The surface this nanobody covers on a Vairimorpha reverse transcriptase, possibly just one domain of the protein, has a helix along one side and β-strands along the other. Much of it is hydrophobic, with charged side chains and loops around the rim.

Target sequence: MATRCEKMLGHDYMRRHNEIVKCLHLLLCKKYNIEISGKRLRTHSVQQVVANKFIEIRVDITIKTYVKIKYNKPDIVIIDKKSKYILIVEIGVTSIDNLQQVETEKLRKYDLLANELKLIHGCKTRIIPYVLTWDGVEPN

Starting nanobody (VHH): QVQLQESGGGLVQAGGSLRLSCAVSGIDVEYNPMYWYRQAPGKQRELVAIILGDSYIKYADSAKGRFTISRDNTKNTVYLQMDNLKPEDTAVYYCNARDLLERYWGQGTQVTVSS

This is the structural model for those sequences.
Amino acid sequence: MATRCEKMLGHDYMRRHNEIVKCLHLLLCKKYNIEISGKRLRTHSVQQVVANKFIEIRVDITIKTYVKIKYNKPDIVIIDKKSKYILIVEIGVTSIDNLQQVETEKLRKYDLLANELKLIHGCKTRIIPYVLTWDGVEPN
Amino acid sequence: QVQLQESGGGLVQAGGSLRLSCAVSGIDVEYNPMYWYRQAPGKQRELVAIILGDSYIKYADSAKGRFTISRDNTKNTVYLQMDNLKPEDTAVYYCNARDLLERYWGQGTQVTVSS
Repeated sequence: MATRCEKMLGHDYMRRHNEIVKCLHLLLCKKYNIEISGKRLRTHSVQQVVANKFIEIRVDITIKTYVKIKYNKPDIVIIDKKSKYILIVEIGVTSIDNLQQVETEKLRKYDLLANELKLIHGCKTRIIPYVLTWDGVEPN
Repeated sequence: QVQLQESGGGLVQAGGSLRLSCAVSGIDVEYNPMYWYRQAPGKQRELVAIILGDSYIKYADSAKGRFTISRDNTKNTVYLQMDNLKPEDTAVYYCNARDLLERYWGQGTQVTVSS
């Protein structure tokens, strides 16, 4: 979720958000050894779905479920078929004073989706609030 | 595996400058969030600056206008240029990196600013 200032500057928020998504997507493709044409930030193109034999990464795509779920389009979903694990990643930018609140809101926002994916795929799920801070003191 | 090594600290007179370096291995500074923190004696560790990608750069209020974070992707190194140093900038400065699940810390480098 964006800060109050960022809501007033919606297009600037989306540009920043998309760059963070691009950075995270590139690091994930490298981490999971998914073949990509651009290895550098400037040449990398975010595709909505990339995969290898074991890992699938979905970006900004609606996740189909048996029951209708309100929040079903997380920023990034990682499906690890070998380890039977699904990560739901949601990006945020906030002040350090709001960090815990923003992380908690993202966890609550996707609880139902995480539970449904656990049932559909028979795997463990985890929601990861990928929240960047820009001020203050961070806990260890 | 992932290692961060800070350097460039030292003793400097007020008004002077230092450039800190953080050499990184195991992750890429180009697209992983990279941070500088500092901790003065008896105080909590505080964020100084963050860099991510090409355009996400933020500074703590105490650093704005005086400090500049940057990186060299070919050397996989992050820098903190510190200008117009003040005695209150005296601290151990830490480099920090974030991947999806973990944070990694360097050992720190001491910066001492004398009046």

Residues are numbered sequentially along each chain, not by an antibody scheme. All structures and changes in binding described here come from computational prediction, with nothing measured at the bench.

At the outset, the nanobody's CDR1 and CDR2 lie along the target helix running through R16 to K30. CDR3 reaches between that helix and the strand carrying target I128 and Y130, while the framework meets the target loop from W134 to E138. Each candidate adds mutations to the best nanobody so far, the reference, and is compared with it.

The first candidate is D54→E/R98→G, and its predicted affinity is lower. In CDR2, D54 forms a salt bridge with target R42. The longer glutamate keeps a backbone hydrogen bond to target E19 and leans against L41, but loses the bridge. In CDR3, R98 rests on target Y130 and hydrogen-bonds to the backbone of V131, and glycine can do neither. Either loss could account for the result, and the starting design remains the reference.

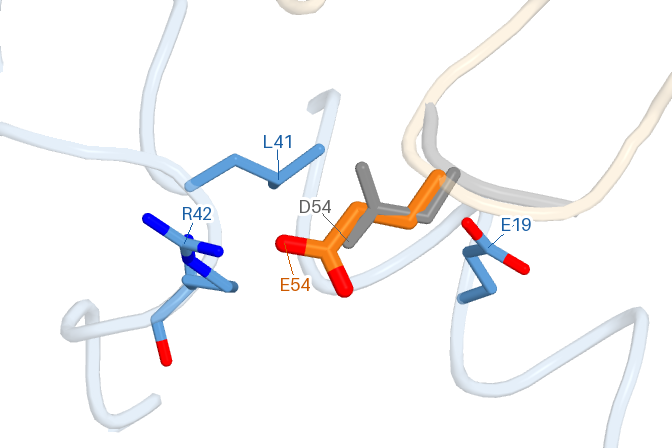
D54→E near target E19, L41 and R42, with the old side chain in gray, the new one in orange and target residues in blue. The close-ups each come from a single predicted structure, whose polar contacts are dashed; the text follows the consensus of the predictions, so the two can differ.

I50→T/D99→W is predicted to stabilize the complex. Position 50 in CDR2 only grazes target T133 with either side chain. In CDR3, D99 makes just fleeting contact with target K31 and Y130, whereas tryptophan settles against L27 and K31. An indole suits this spot, since it can cover both a leucine and the aliphatic stem of a lysine.

The neighboring L100 shifts from target V89 and I128 to L27 and K31, and the nanobody's S55 gives up a hydrogen bond to target E19. The contacts point to the tryptophan, though the two mutations are not separated. Both are carried into the new reference.

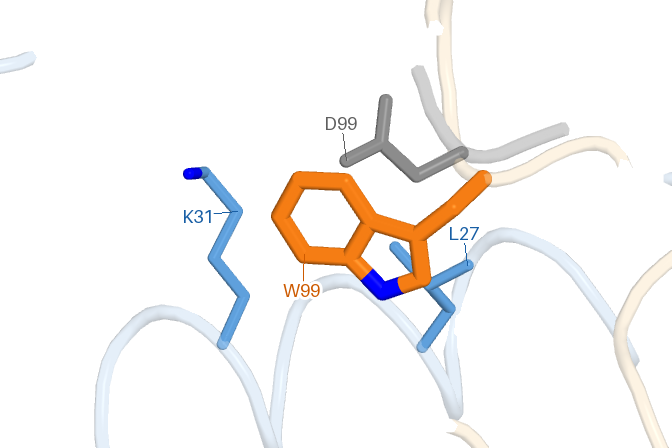
D99→W with target L27 and K31.

With D54→E/W99→D, the modelled interaction gets weaker. Restoring aspartate at 99 removes the cover over target L27 and K31. The nanobody's L100 swings back to target V89, and S55 recovers its hydrogen bonds to E19, evidently without making up the difference. Position 54 keeps its backbone bond to target E19. The result fits a useful role for W99, but E54 has now appeared in two weaker candidates and may share the blame.

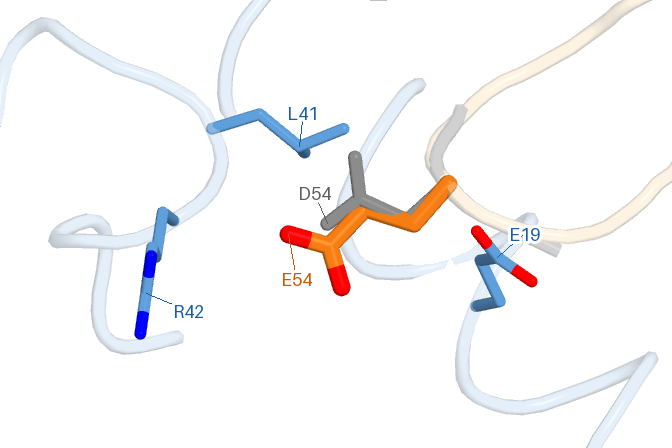
D54→E beside target E19, L41 and R42.

Y31→F/S55→G is predicted to destabilize the complex severely. In the reference, Y31 of CDR1 lies across target C23, L26, L27 and K30, while S55 of CDR2 only brushes R15 and E19. The variant has no reliable placement on the target, so its contacts cannot be read. Two hydroxyls disappear and glycine may loosen CDR2, but the old contacts alone do not explain so large a drop.

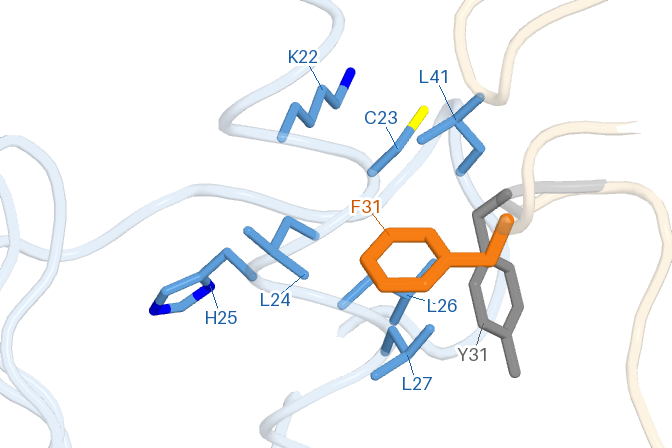
Y31→F laid onto the reference pose, with nearby target residues including C23, L26, L27 and L41.

Next comes Y56→K/L100→F, which underperforms badly in silico. The CDR2 ring at 56 normally sits against target R16, V93 and L132, and L100 touches L27 and K31. No dependable binding mode emerges for the variant. Lysine would replace a broad ring with a positive charge beside an arginine and two hydrophobic residues, a plausible source of trouble. This pair alone says little about the phenylalanine.

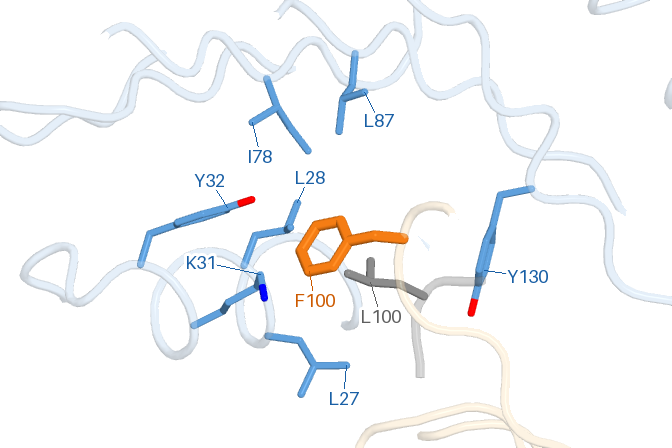
L100→F among target residues including L27, L28, K31, I78, L87 and Y130.

For G53→D/R103→W, predicted affinity is much lower, and the model cannot settle on a complex. G53 in CDR2 lies close to target E19, C23 and L41, so aspartate might both crowd the site and be repelled by the glutamate. R103 in CDR3 contacts target P139 at the edge of the interface, where tryptophan would swap a flexible charge for a bulky ring. Which matters more is unresolved.

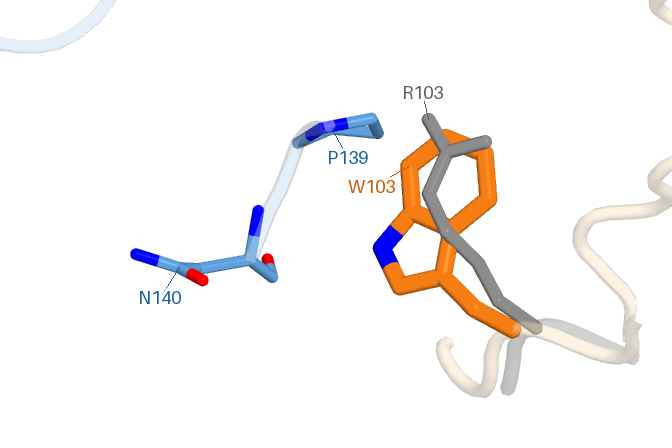
R103→W overlaid on the reference pose, next to target P139 and N140.

D28→E/L52→R is predicted to be strongly deleterious, again without a trustworthy docked structure. D28 in CDR1 pairs with target K30, an interaction glutamate could in principle preserve. L52 in CDR2 fits against target I20 and C23. Pushing a charged guanidinium onto that nonpolar patch looks the likelier problem, although this is an inference from the reference structure.

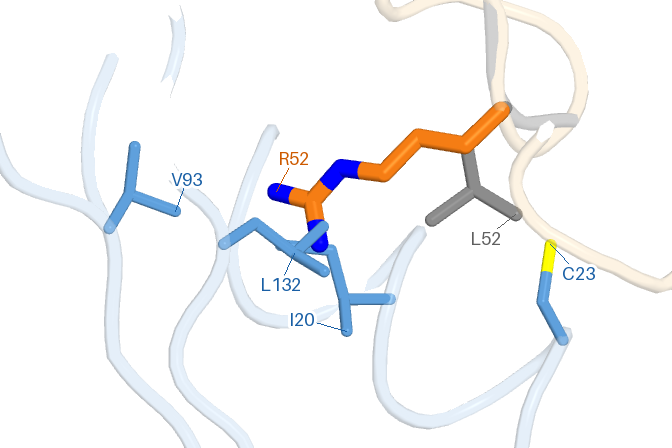
L52→R placed on the reference pose, with target I20, C23, V93 and L132.

The modelled interaction gets much weaker with Y31→T/R103→Y. Here there is a complex to inspect. Threonine at 31 still touches target C23 and L26 but no longer reaches L27 or K30, so a short branched side chain covers only part of the tyrosine's footprint. At 103, tyrosine contacts target V137 in place of P139. The reduced coverage of the helix is a reasonable explanation, with a contribution from 103 still possible.

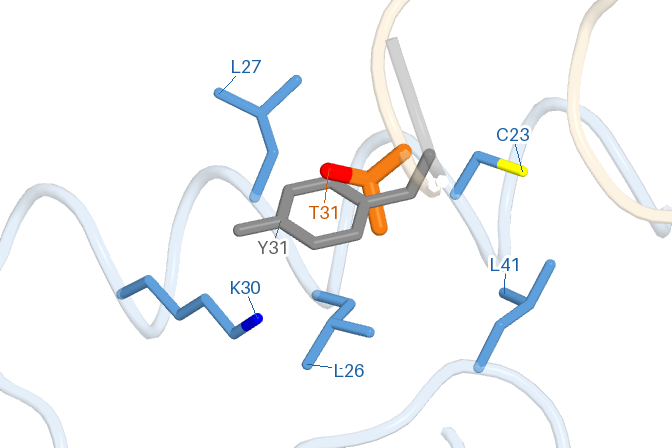
Y31→T against target C23, L26, L27, K30 and L41.

Y31→W/Y59→Q also underperforms by a wide margin in silico, and its orientation on the target is uncertain. Y59 in CDR2 has no persistent target contact, so any effect there is probably indirect, perhaps through the nanobody's own structure. Tryptophan at 31 keeps an aromatic face for target C23, L26, L27 and K30, but may have the wrong shape for that stretch of helix.

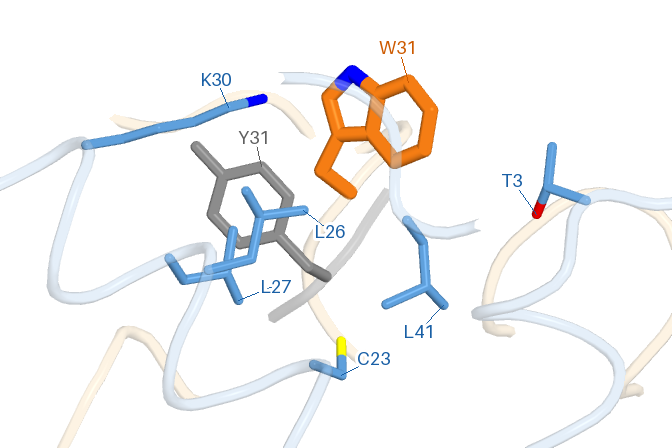
Y31→W with target residues including C23, L26, L27, K30 and L41.

With Y56→F/L100→F, predicted affinity is higher. F56 keeps the contacts with target R16 and V93 and lets go of L132. The larger change is at 100, where leucine touched only target L27 and K31. Phenylalanine reaches L24, L28, K31, I78, L87, V89 and Y130, filling a hydrophobic pocket between helix and strands. That burial is the probable source of the gain, though F56 may contribute.

This candidate differs from Y56→K/L100→F only at position 56, so alongside F100 the predictions clearly prefer a ring to lysine there. Both phenylalanines join the reference.

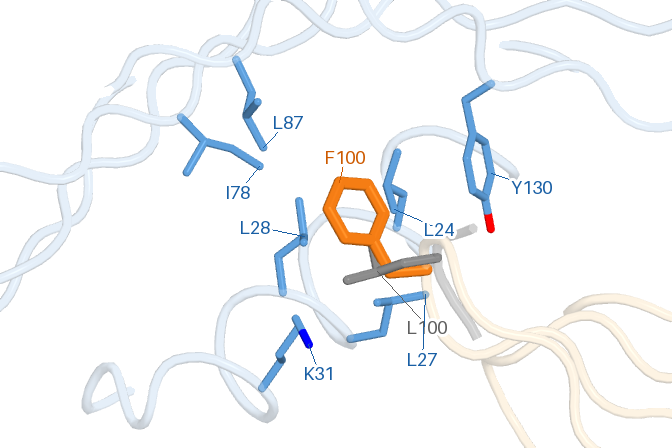
L100→F surrounded by target L24, L27, L28, K31, I78, L87 and Y130.

Y31→F/F100→L is predicted to destabilize the complex. Leucine at 100 stays on helix residues L27, L28 and K31 of the target and loses the strand side of the pocket. F31 still lies on target C23, L26 and L27, but the contact and hydrogen bond with K30 are gone. The nanobody's E30 gains some packing against target R40, which does not rescue it. Both losses are credible causes. Since F31 docks here, it need not have caused the earlier collapse with S55→G by itself.

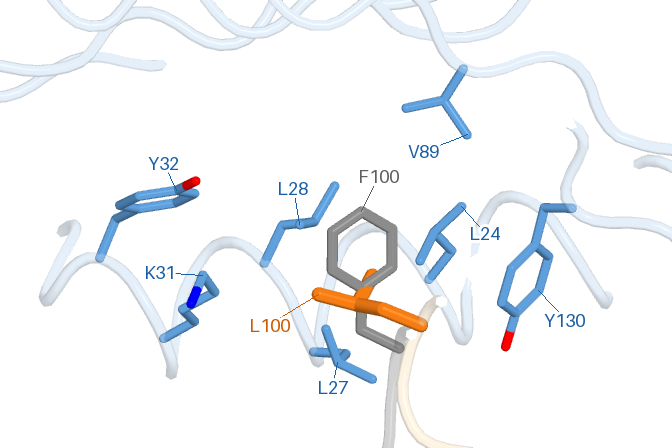
F100→L with target residues including L24, L27, L28, K31, V89 and Y130.

Predicted affinity falls sharply for E30→L/G53→N, which yields no credible bound arrangement. E30 in CDR1 forms a salt bridge with target R40 and a hydrogen bond to the backbone of L41, and leucine can supply neither. Asparagine at 53 adds bulk near target E19, C23 and L41. Both replacements of G53 accompany large drops, hinting at a need for glycine, but each comes with another mutation.

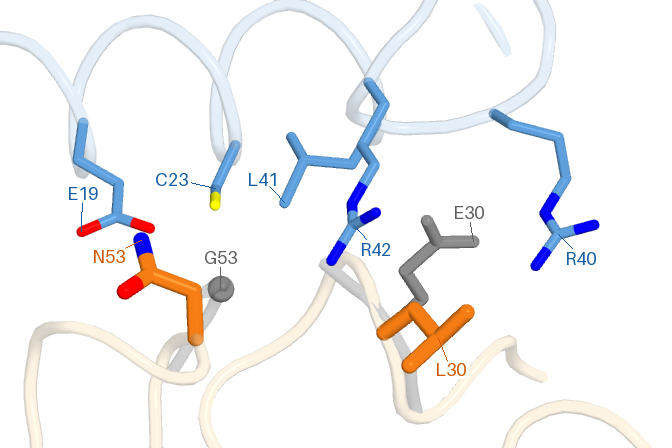
E30→L and G53→N superimposed on the reference pose, near target E19, C23, R40, L41 and R42.

P33→A/L101→F underperforms the reference in silico. P33 in CDR1 sits against target L132, which alanine hardly reaches, and losing the proline may also relax the loop. In CDR3, phenylalanine at 101 contacts target I128 just as leucine does. Unlike at position 100, the ring finds no additional partners.

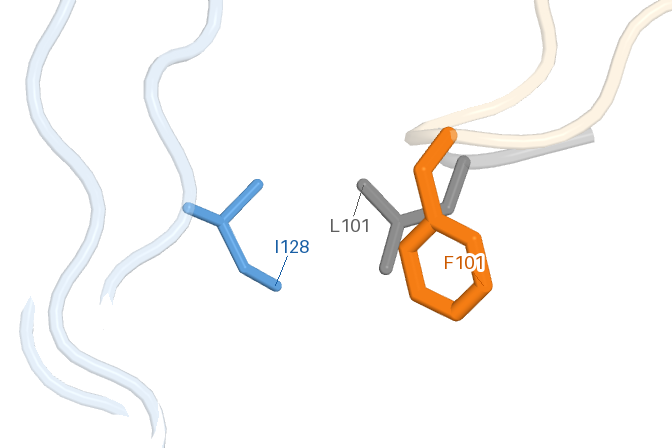
L101→F beside target I128.

L52→A/R98→S is predicted to be highly deleterious, and the model offers no convincing complex. Both mutations shorten side chains that make steady contacts. Alanine would probably leave a gap over target I20 and C23, while serine is unlikely to match the arginine's reach to Y130 and the V131 backbone. Supports in CDR2 and CDR3 are removed together, so their shares cannot be assigned.

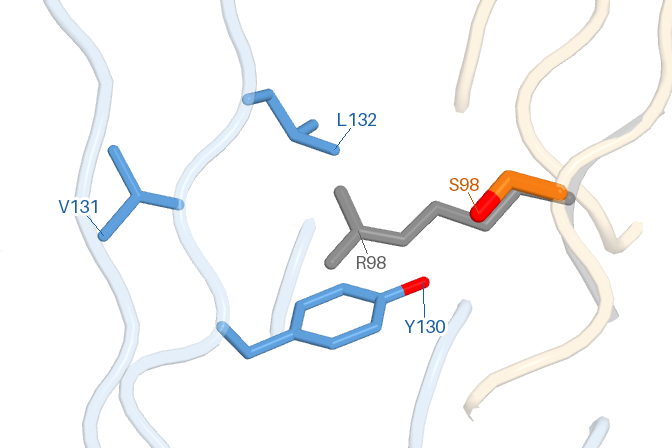
R98→S set onto the reference pose, with target Y130, V131 and L132.

In S55→H/F100→I, the modelled interaction gets far weaker. Histidine at 55 preserves the hydrogen bonds to target E19 and adds some packing against it. Isoleucine at 100, like leucine, meets only target L27, L28 and K31, leaving the deeper pocket unfilled. The nanobody's Y31 also loses its packing against target K30. The contacts implicate position 100 most, though a cost from histidine cannot be excluded.

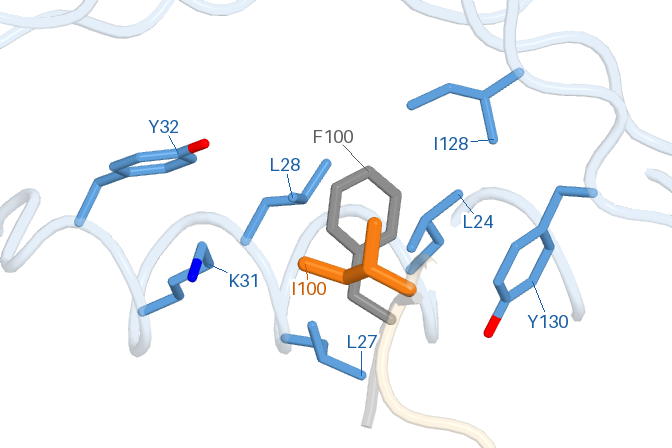
F100→I with target residues including L24, L27, L28, K31, I128 and Y130.

Y35→I/L52→F has lower predicted affinity. Y35 in CDR1 only skims target L132 and T133, and isoleucine makes no lasting contact. F52 retains target I20 and C23 and adds L132, so the contacts do not readily explain the decline. The ring may fit less comfortably, or Y35 may help support the nanobody's binding surface.

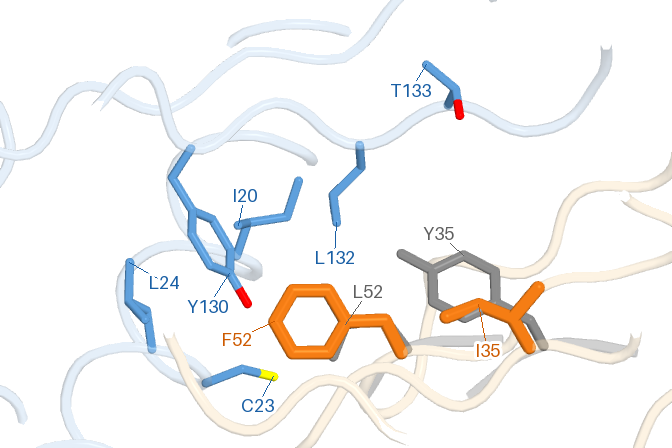
L52→F and Y35→I with target I20, C23, L24, Y130, L132 and T133.

The best design overall is therefore I50→T/Y56→F/D99→W/L100→F. It far outperforms the starting nanobody in silico, and its interface is predicted with confidence.

Final nanobody: QVQLQESGGGLVQAGGSLRLSCAVSGIDVEYNPMYWYRQAPGKQRELVATILGDSFIKYADSAKGRFTISRDNTKNTVYLQMDNLKPEDTAVYYCNARWFLERYWGQGTQVTVSS

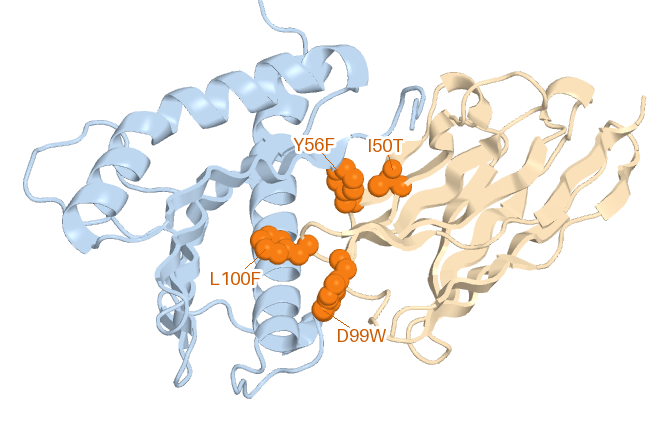
The whole final complex, with the target in pale blue, the nanobody in pale orange and side chains that differ from the start as orange spheres.

For this target, the predictions favor aromatic side chains in CDR3: phenylalanine at 100 in the pocket lined by target L24, L28, I78, L87, V89 and Y130, and tryptophan at 99 over L27 and K31. Along the target helix they favor tyrosine at 31, leucine at 52 and an aromatic ring at 56. The best model also retains P33 against target L132 and framework contacts with the target's W134 to E138 loop. Its polar anchors pair nanobody D28, E30 and D54 with target K30, R40 and R42 respectively, S55 with target E19, and R98 with the V131 backbone.

The clearest thing to avoid is lysine at 56. Because mutations come in pairs, the other warnings are more tentative: the predictions disfavor designs with an aliphatic residue at 100, a charged or tiny one at 52, a side chain added at 53, a shortened 98, or a replacement for Y31. Extra bulk looks most useful where the target has a hydrophobic space to receive it.